# Reshaping a minibinder for UreD

The target is UreD from Streptomyces, an accessory protein that helps activate urease. The binding site spans several beta strands and their neighboring loops, which an 89-residue minibinder meets mainly with its second and third helices.

Target sequence: SLMQPVFWATCWAPEQLISASGSDLRVTTRAEVEGDGRLVLREEQILGRTGEPAGTLTSRLTVRHDGRTLLDQELACGPGAPGGWDGPAVLGGRRALGQLVVVDTAFADKPFEPALFGSAETGSAALTPLAGPAVLVTALAPDARLLRRLLDEAGAALGAGA

Starting binder: SRELLERAKELYKKLDALMEAAAEKKDDKEREENQAEFLQNFILAQQVRNLQWLVDEEDGDDDEEAEEILERYIKFFEKMIEEFEKALQ

The predicted pose of the binder on its target:
């Protein structure tokens, strides 16, 4: 399936997407933020149910602020994915991958440093400052519960709980 | 900004090679450690792509923010290279 939400100033946190074994899920997410608008955008993707092979997922995430591209990322993984199907979400017991994007003018006064945190056992994440007043967190976890917890913690740390 | 981006790409290529070398020293029984290093490589590749988008949008313009972000990534990659070089000794 194909999803193409577009936002001006909002919070977008859909339910987890599961790419079941044998499926080929295609998702496109596009966010537009204007002026001093705020965005909290969260995506959670699960590659197959516990104990079954992963499905195929192609996910593209684009975020723009005042017409300026801050992020344009495509992730493809799973058995049917061209070039890069062996991404981290298909290795071992790790089936959960997520992203959190926060655009907030408050970040202009307090820029973030790039960072890696977490562990293989509880889930790992990277914090990536973007152009403009924006940050991306990318997370990988063994399961959906740990992914959600990791993204909840990252969101609280970024002031994105509201 | 192009010079800073090329420096950041060079550092990422070196870091990626060090991460692969560290992963090759592990046997199949260290799968969890390989997965952690693969996650780090995946996340750092994402950071390099974000740097490319930053430079492409700001090609030659007066955006000191882009240069500040690139300098932060360069410092981060230098730190990570040091850590992996030490781990491989």
């Amino acid at each position: 399936s194909l999803m193409q939400p577009v936002f001006w100033a909002t919070c977008w946190a859909p339910e987890q997407l599961i790419s079941a074994s044998g499926s080929d899920l295609r998702v496109t997410t596009r966010a537009e933020v204007e002026g001093d608008g705020r965005l909290v955008l969260r995506e959670e993707q699960i590659l197959g149910r516990t104990g079954e092979p992963a499905g195929t997922l192609t996910s593209r995430l684009t975020v723009r602020h005042d017409g300026r591209t801050l992020l344009d990322q495509e992730l493809a993984c799973g058995p049917g994915a061209p070039g890069g199907w062996d991404g981290p979400a298909v290795l071992g017991g790790r089936r959960a991958l997520g992203q959190l994007v926060v655009v907030d003018t408050a970040f202009a006064d307090k820029p973030f440093e790039p960072a890696l945190f977490g562990s293989a056992e509880t889930g790992s994440a990277a914090l990536t400052p973007l152009a403009g007043p924006a940050v991306l967190v990318t997370a990988l976890a063994p399961d959906a519960r740990l992914l959600r917890r990791l993204l909840d913690e990252a969101g609280a740390a970024l002031g994105a709980g509201a | 900004s192009r010079e800073l981006l090329e420096r950041a790409k060079e550092l990422y290529k070196k870091l990626d090679a060090l991460m692969e070398a560290a992963a090759e020293k592990k046997d199949d029984k260290e799968r969890e450690e390989n997965q952690a290093e693969f996650l780090q490589n995946f996340i750092l590749a994402q950071q390099v792509r974000n740097l490319q988008w930053l430079v492409d949008e700001e090609d030659g313009d007066d955006d000191e923010e882009a240069e500040e972000i690139l300098e932060r990534y360069i410092k981060f990659f230098e730190k990570m290279i040091e850590e992996f070089e030490k781990a491989l000794q």

Every structure and every effect on binding described here comes from computation, not experiment. Each candidate is made from the running best and compared with it, and mutations are always in the binder.

## 1. Position 69

The first candidate has leucine in place of Ile69, a third-helix residue that only grazes UreD's Pro129, Leu130 and Ala131. By the model, it is more likely to bind, and it becomes the running best. The binder shifts, and leucine settles against target Pro129 and Leu130. Branching farther from the backbone may fit this patch better.

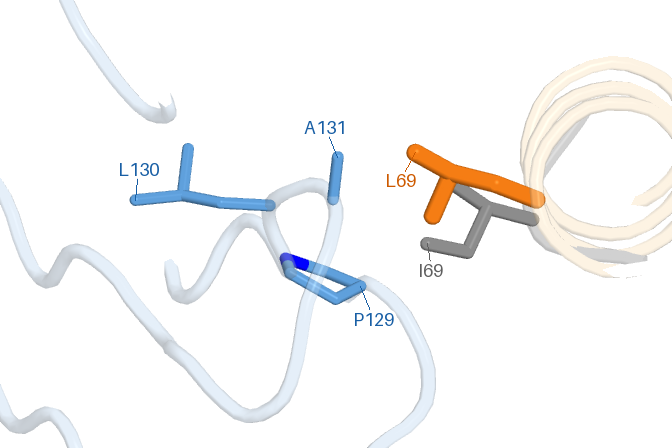
Leucine (new, orange) in place of Ile69 (old, gray), with target Pro129, Leu130 and Ala131 in blue. The close-ups each come from a single predicted structure, whose polar contacts are dashed; only those that persist from model to model count as bonds in the text.

## 2. Position 53

Next comes tyrosine in place of Trp53, which rests on target Thr69 from the second helix. The modelled likelihood of binding is about the same, so the running best stands. Tyrosine keeps the contact and adds a hydrogen bond to Thr69, apparently for little net benefit.

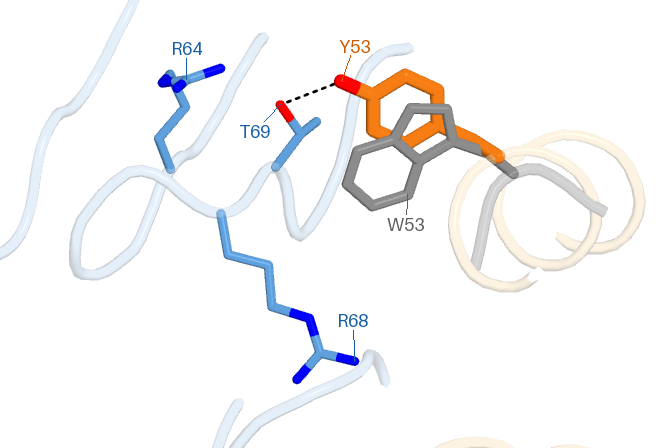
Tyrosine in place of Trp53, with target Arg64, Arg68 and Thr69.

## 3. Position 76

This candidate puts isoleucine in place of Phe76, whose ring reaches from the third helix to UreD's Pro114, Ala115 and Leu116. The model finds it far less likely to bind. Its placement on the target is too uncertain to assign contacts, but isoleucine plausibly cannot cover the same surface as the ring.

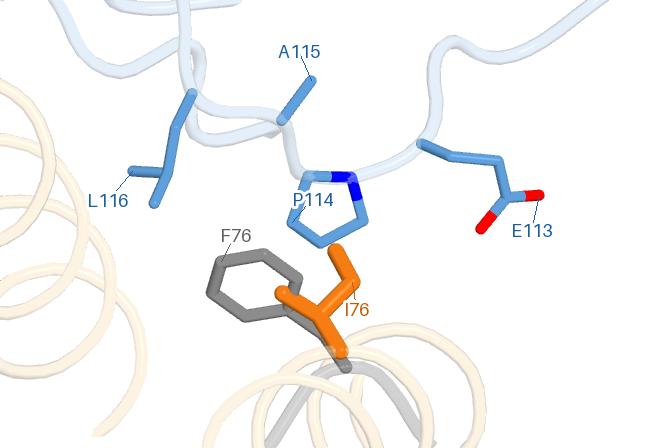
Isoleucine in place of Phe76, overlaid on the earlier pose, with target Glu113 through Leu116.

## 4. Positions 23, 39 and 73

Three mutations arrive together: leucine in place of Ala23, aspartate in place of Leu39 and lysine in place of Tyr73. Only the tyrosine has steady contacts beforehand, touching target Pro114, Thr128 and Pro129 and hydrogen bonding to Pro129's backbone. Binding is predicted to be less likely.

In a shifted pose, Leu23 meets UreD's Ala89 and Val90, and Asp39 forms a salt bridge with its Arg94. Lys73 keeps the hydrogen bond but loses Pro114. The missing ring may outweigh the gains, though no mutation is isolated.

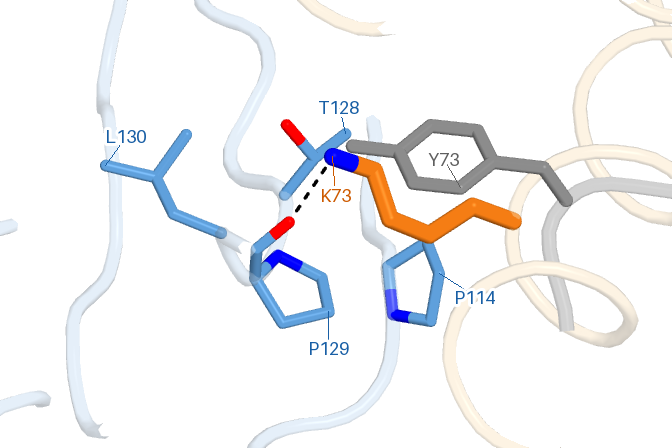
Lysine in place of Tyr73, with target Pro114, Thr128 and Pro129.

## 5. Position 19

Arginine goes in place of Met19, a first-helix residue with no lasting target contact. This design is less likely to bind, by the model. The arginine reaches UreD's Ala89, a new contact that does not explain the decline.

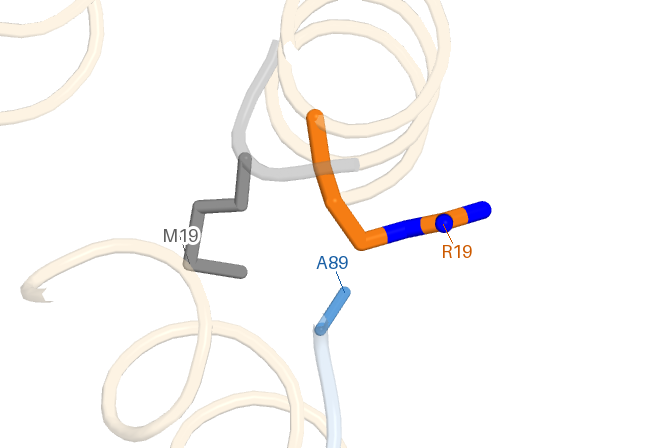
Arginine in place of Met19, with target Ala89.

## 6. Positions 40 and 53

Here the second helix takes isoleucine in place of Gln40, which has no steady partner in the running best, and glutamine in place of Trp53, which lies against target Thr69. The model rates the pair more likely to bind, and both carry forward.

Ile40 packs against UreD's Leu116, Gln53 only skims its Asp72, and the binder's Phe42 gains target Trp85. Added hydrophobic contact could be responsible, but so could removing the bulky tryptophan.

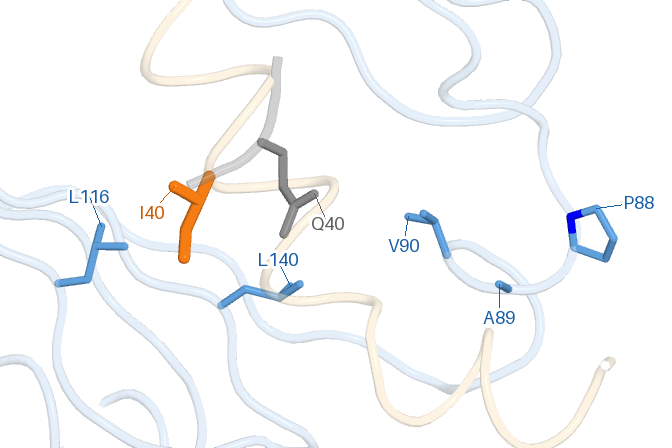
Isoleucine in place of Gln40, with target residues including Leu116 and Leu140.

## 7. Positions 39, 40 and 57

This candidate has aspartate in place of Leu39, glutamine back in place of Ile40, and asparagine in place of Glu57. Leu39 currently touches target Trp85 and Leu140, Ile40 touches Leu116, and Glu57 has no regular partner. Predicted to be more likely to bind, it becomes the running best.

Asp39 forms a salt bridge with UreD's Arg94 while retaining Leu140, Gln40 still meets Leu116, and Asn57 brushes Thr69. The pose moves, bringing the binder's Arg31 and Phe38 onto target Pro88. Charge pairing is a plausible contributor, although the same bridge is not enough in candidate 4.

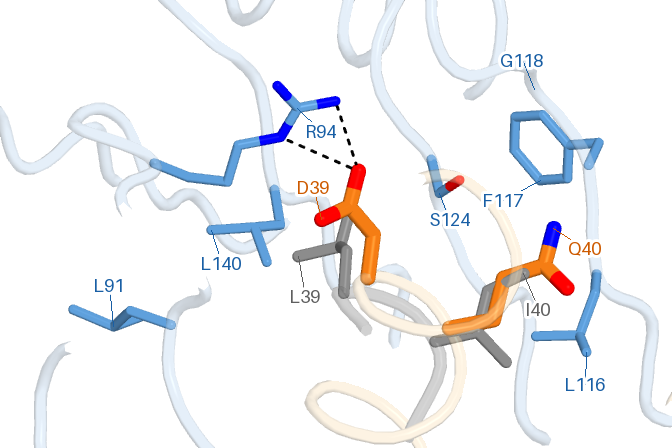
Aspartate in place of Leu39 and glutamine in place of Ile40, the old binder overlaid on the new pose, with target Arg94, Leu116 and Leu140.

## 8. Positions 31 and 72

Valine goes in place of Arg31, which touches target Pro88, and histidine in place of Arg72. That third-helix arginine hydrogen bonds to the backbone of UreD's Phe112, pairs with Glu113 and leans on Pro129. Binding becomes far less likely in the model.

Val31 has no steady contact, and His72 holds only a hydrogen bond to Glu113. Shorter and mostly uncharged, histidine probably cannot do arginine's several jobs, though either mutation may contribute.

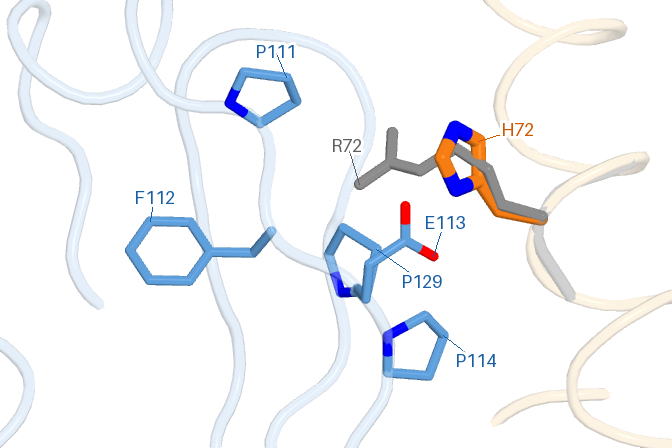
Histidine in place of Arg72, with target Phe112, Glu113 and Pro129.

## 9. Positions 35, 72 and 76

The mutations are asparagine in place of Gln35, which meets target Arg94 and Ala120, and valine in place of both Arg72 and Phe76, which together cover UreD's Phe112 through Leu116. By the model, the result is far less likely to bind.

Asn35 hardly reaches Arg94. Both valines touch target Pro114, but arginine's polar bonds and the ring's contacts with Ala115 and Leu116 vanish. All three side chains shorten, so lost reach may be a shared cause.

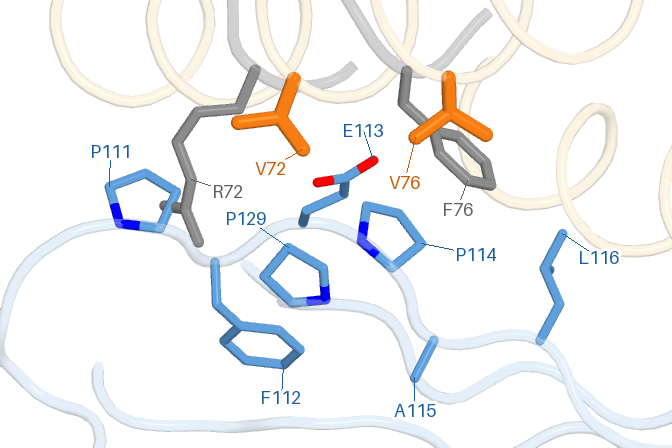
Valine in place of Arg72 and Phe76, with target Pro111 through Leu116.

## 10. Positions 42 and 69

This design has histidine in place of Phe42, which sits against UreD's Val90, Leu91 and Leu140, and phenylalanine in place of Leu69, which contacts its Pro129 and Leu130. The computed likelihood of binding falls sharply.

His42 merely grazes target Ala89. Phe69 adds Ala131, but the binder's Glu65 loses its hydrogen bond to target Gly132. Polar histidine probably suits the hydrophobic patch poorly, though the larger residue at 69 may also cost something.

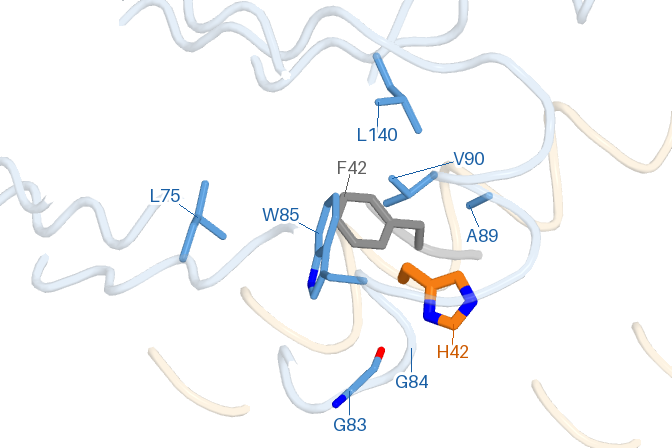
Histidine in place of Phe42, with target Ala89, Val90 and Leu140.

## 11. Position 32

Arginine in place of Glu32 reverses the charge of a residue that just brushes target Ala120. The model finds binding about as likely as before, and the mutation is not kept. Arginine's contact is equally faint, suggesting that charge matters little at this edge.

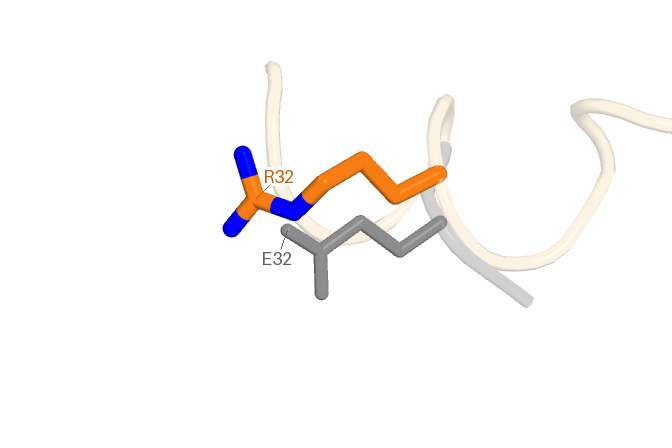
Arginine in place of Glu32, with no target residue near enough to draw.

## 12. Positions 39 and 53

Glycine goes in place of Asp39, the partner of target Arg94 and Leu140, and glutamate in place of Gln53, which skims target Asp72. The candidate is less likely to bind, by the model. Neither new residue holds a contact, and the binder's Phe42 slips off Leu140. The lost salt bridge and glycine's tendency to loosen helices are plausible causes, with glutamate's share unknown.

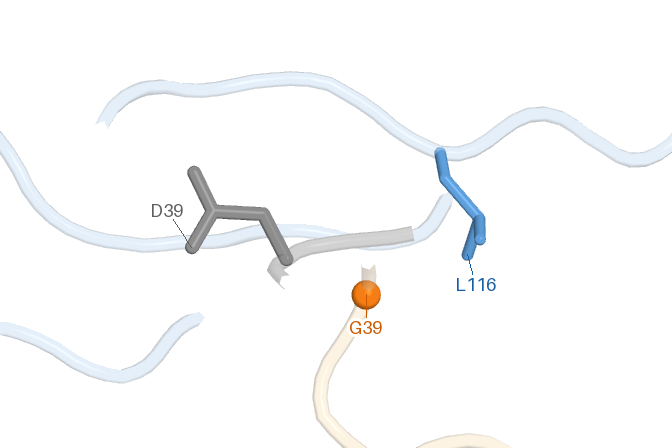
Glycine in place of Asp39, the old binder overlaid on the new pose, with target Leu116.

## 13. Positions 42 and 43

Now tryptophan stands in place of both Phe42 and Ile43. The phenylalanine covers UreD's Val90, Leu91 and Leu140, while the isoleucine nestles against its strands at Ser124 to Ala126 and Thr138 to Leu140. The model makes this design less likely to bind.

Trp42 trades Leu140 for target Leu75, and Trp43 keeps only Thr138 and Leu140. The binder shifts and its Asp39 stops packing against target Arg94, suggesting too much combined bulk.

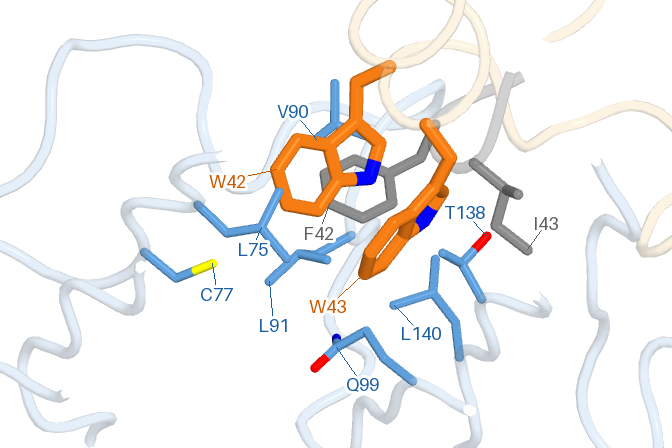
Tryptophan in place of Phe42 and Ile43, with target Leu75, Val90, Leu91, Thr138 and Leu140.

## 14. Positions 43 and 50

This candidate has valine in place of Ile43, on those same strands, and serine in place of Asn50, which touches target Leu71 and hydrogen bonds to target Gln73. Binding is less likely, according to the model. Val43 gives up UreD's Ser124 and Leu140, and Ser50 makes only glancing contacts. Each is probably a little short, though their effects cannot be separated.

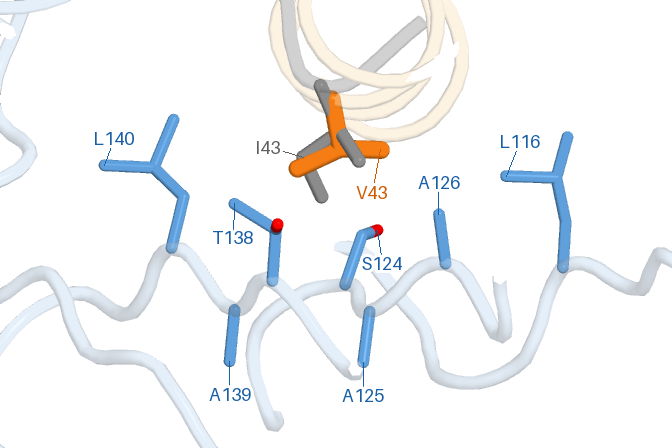
Valine in place of Ile43, with target Ser124 to Ala126 and Thr138 to Leu140.

## 15. Positions 31, 53 and 72

Tyrosine goes in place of Arg31, histidine in place of Gln53 and isoleucine in place of Arg72. On UreD, the first of the old residues touches Pro88, the second skims Asp72, and the third engages Phe112, Glu113 and Pro129. The prediction is a design far less likely to bind.

Tyr31 and His53 gain hydrogen bonds to target Gly92 and Asp72, respectively, while Ile72 rests on Pro111 and Pro114. These gains seemingly fail to replace Arg72's polar bonds.

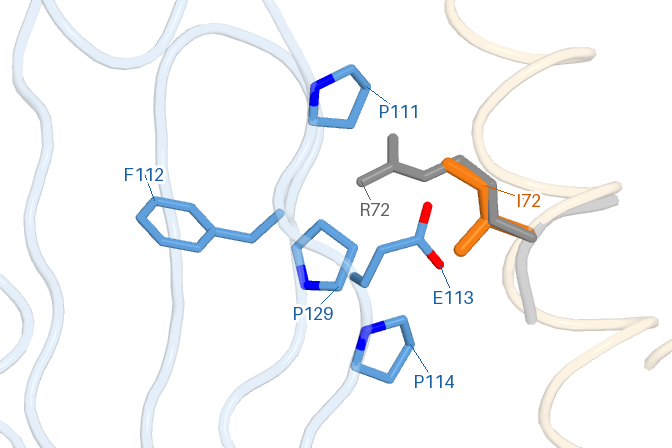
Isoleucine in place of Arg72, with target Pro111 through Pro114.

## 16. Positions 42, 43 and 65

Arginine appears in place of Phe42, Ile43 and Glu65. The first two cover the surface around target Leu140, while Glu65 pairs with target Arg68 and bonds to Gly132's backbone. By the model, binding is far less likely.

The pose changes, leaving Arg42 grazing UreD's Ala89 and Arg43 touching only Thr138. Arg65 bonds to the target backbone at Ala131 and Gly132, but the salt bridge is gone. Positive charge probably fits badly both on a largely nonpolar surface and near Arg68.

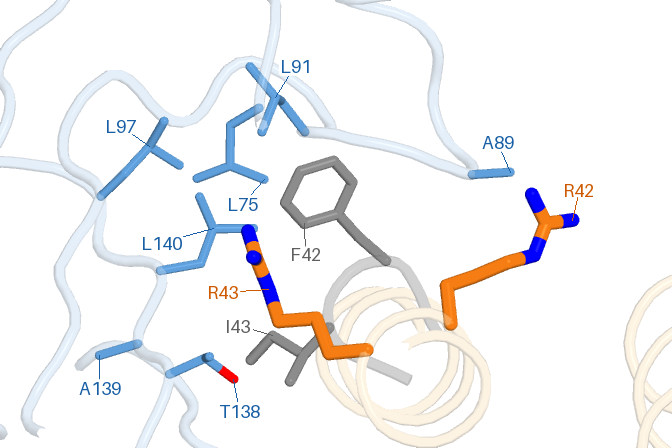
Arginine in place of Phe42 and Ile43, with target Ala89, Leu91, Thr138 and Leu140.

## 17. Positions 72 and 76

Next is lysine in place of Arg72 and methionine in place of Phe76, the pair lying along target Phe112 through Leu116. This candidate is far less likely to bind in the model.

Lysine retains the hydrogen bond and salt bridge but leaves UreD's Pro129, as does the packing of the binder's Tyr73. Methionine loses target Ala115. These modest changes do not fully explain so large a drop; the flat shapes of the original side chains may matter.

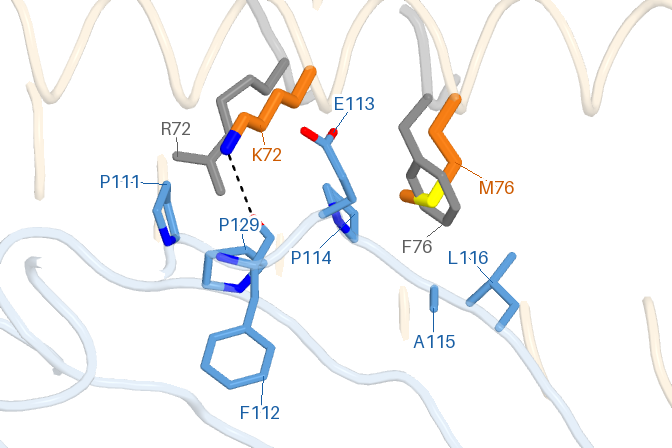
Lysine in place of Arg72 and methionine in place of Phe76, with target Pro111 through Leu116 and Pro129.

## 18. Position 73

Leucine goes in place of Tyr73, which lies against target Pro114, Thr128 and Pro129 and hydrogen bonds to Pro129's backbone. The model judges it less likely to bind. Leucine keeps Pro114 and Thr128 but loses Pro129 entirely, probably because it lacks tyrosine's length and hydroxyl group.

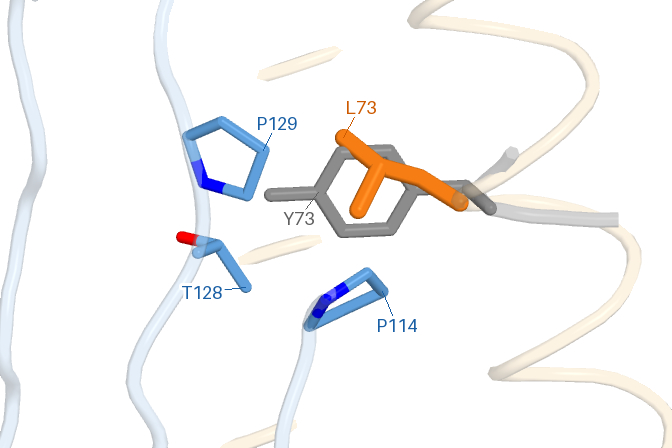
Leucine in place of Tyr73, with target Pro114, Thr128 and Pro129.

## What UreD wants from a binder

The overall best is candidate 7: SRELLERAKELYKKLDALMEAAAEKKDDKEREENQAEFDQNFILAQQVRNLQQLVDNEDGDDDEEAEELLERYIKFFEKMIEEFEKALQ

It carries aspartate in place of Leu39, glutamine in place of Trp53, asparagine in place of Glu57 and leucine in place of Ile69. By the model, it is far more likely to bind than the starting design, and its interface is predicted with confidence.

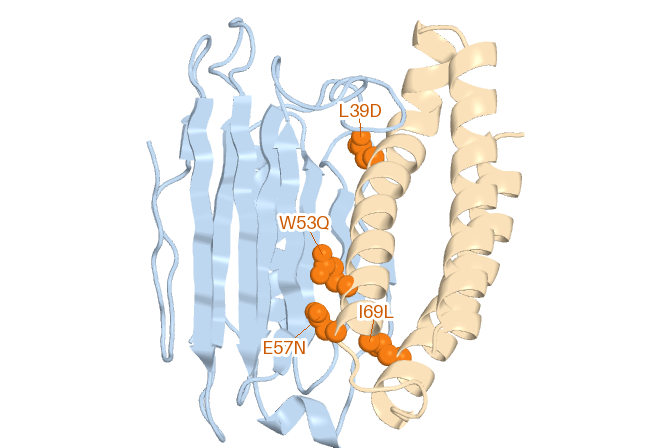
The final complex, with UreD pale blue, the binder pale orange and side chains that differ from the start as orange spheres.

On the binder's second helix, the predictions favor well-sized hydrophobic residues: Phe42 against UreD's Val90, Leu91 and Leu140, and Ile43 across its strands. Polar residues flank them, with Asp39 facing target Arg94, Gln47 bonding to Thr128 and Thr138, and Asn50 bonding to Gln73.

On the third helix, they favor leucine at 69 and aromatic rings at 73 and 76, each supported by a single mutation. They also favor Arg72 beside target Phe112 and Glu113, and an acidic residue at 65 near target Arg68, although these positions, like 39, 42, 43 and 50, change only in combinations.

The predictions argue against charge or extra bulk at 42 and 43, trimming 43 and 50, and replacing Arg72 or either third-helix ring. Positions 32 and 53 look more tolerant, but new contacts at the edges do not appear to repay the loss of central ones.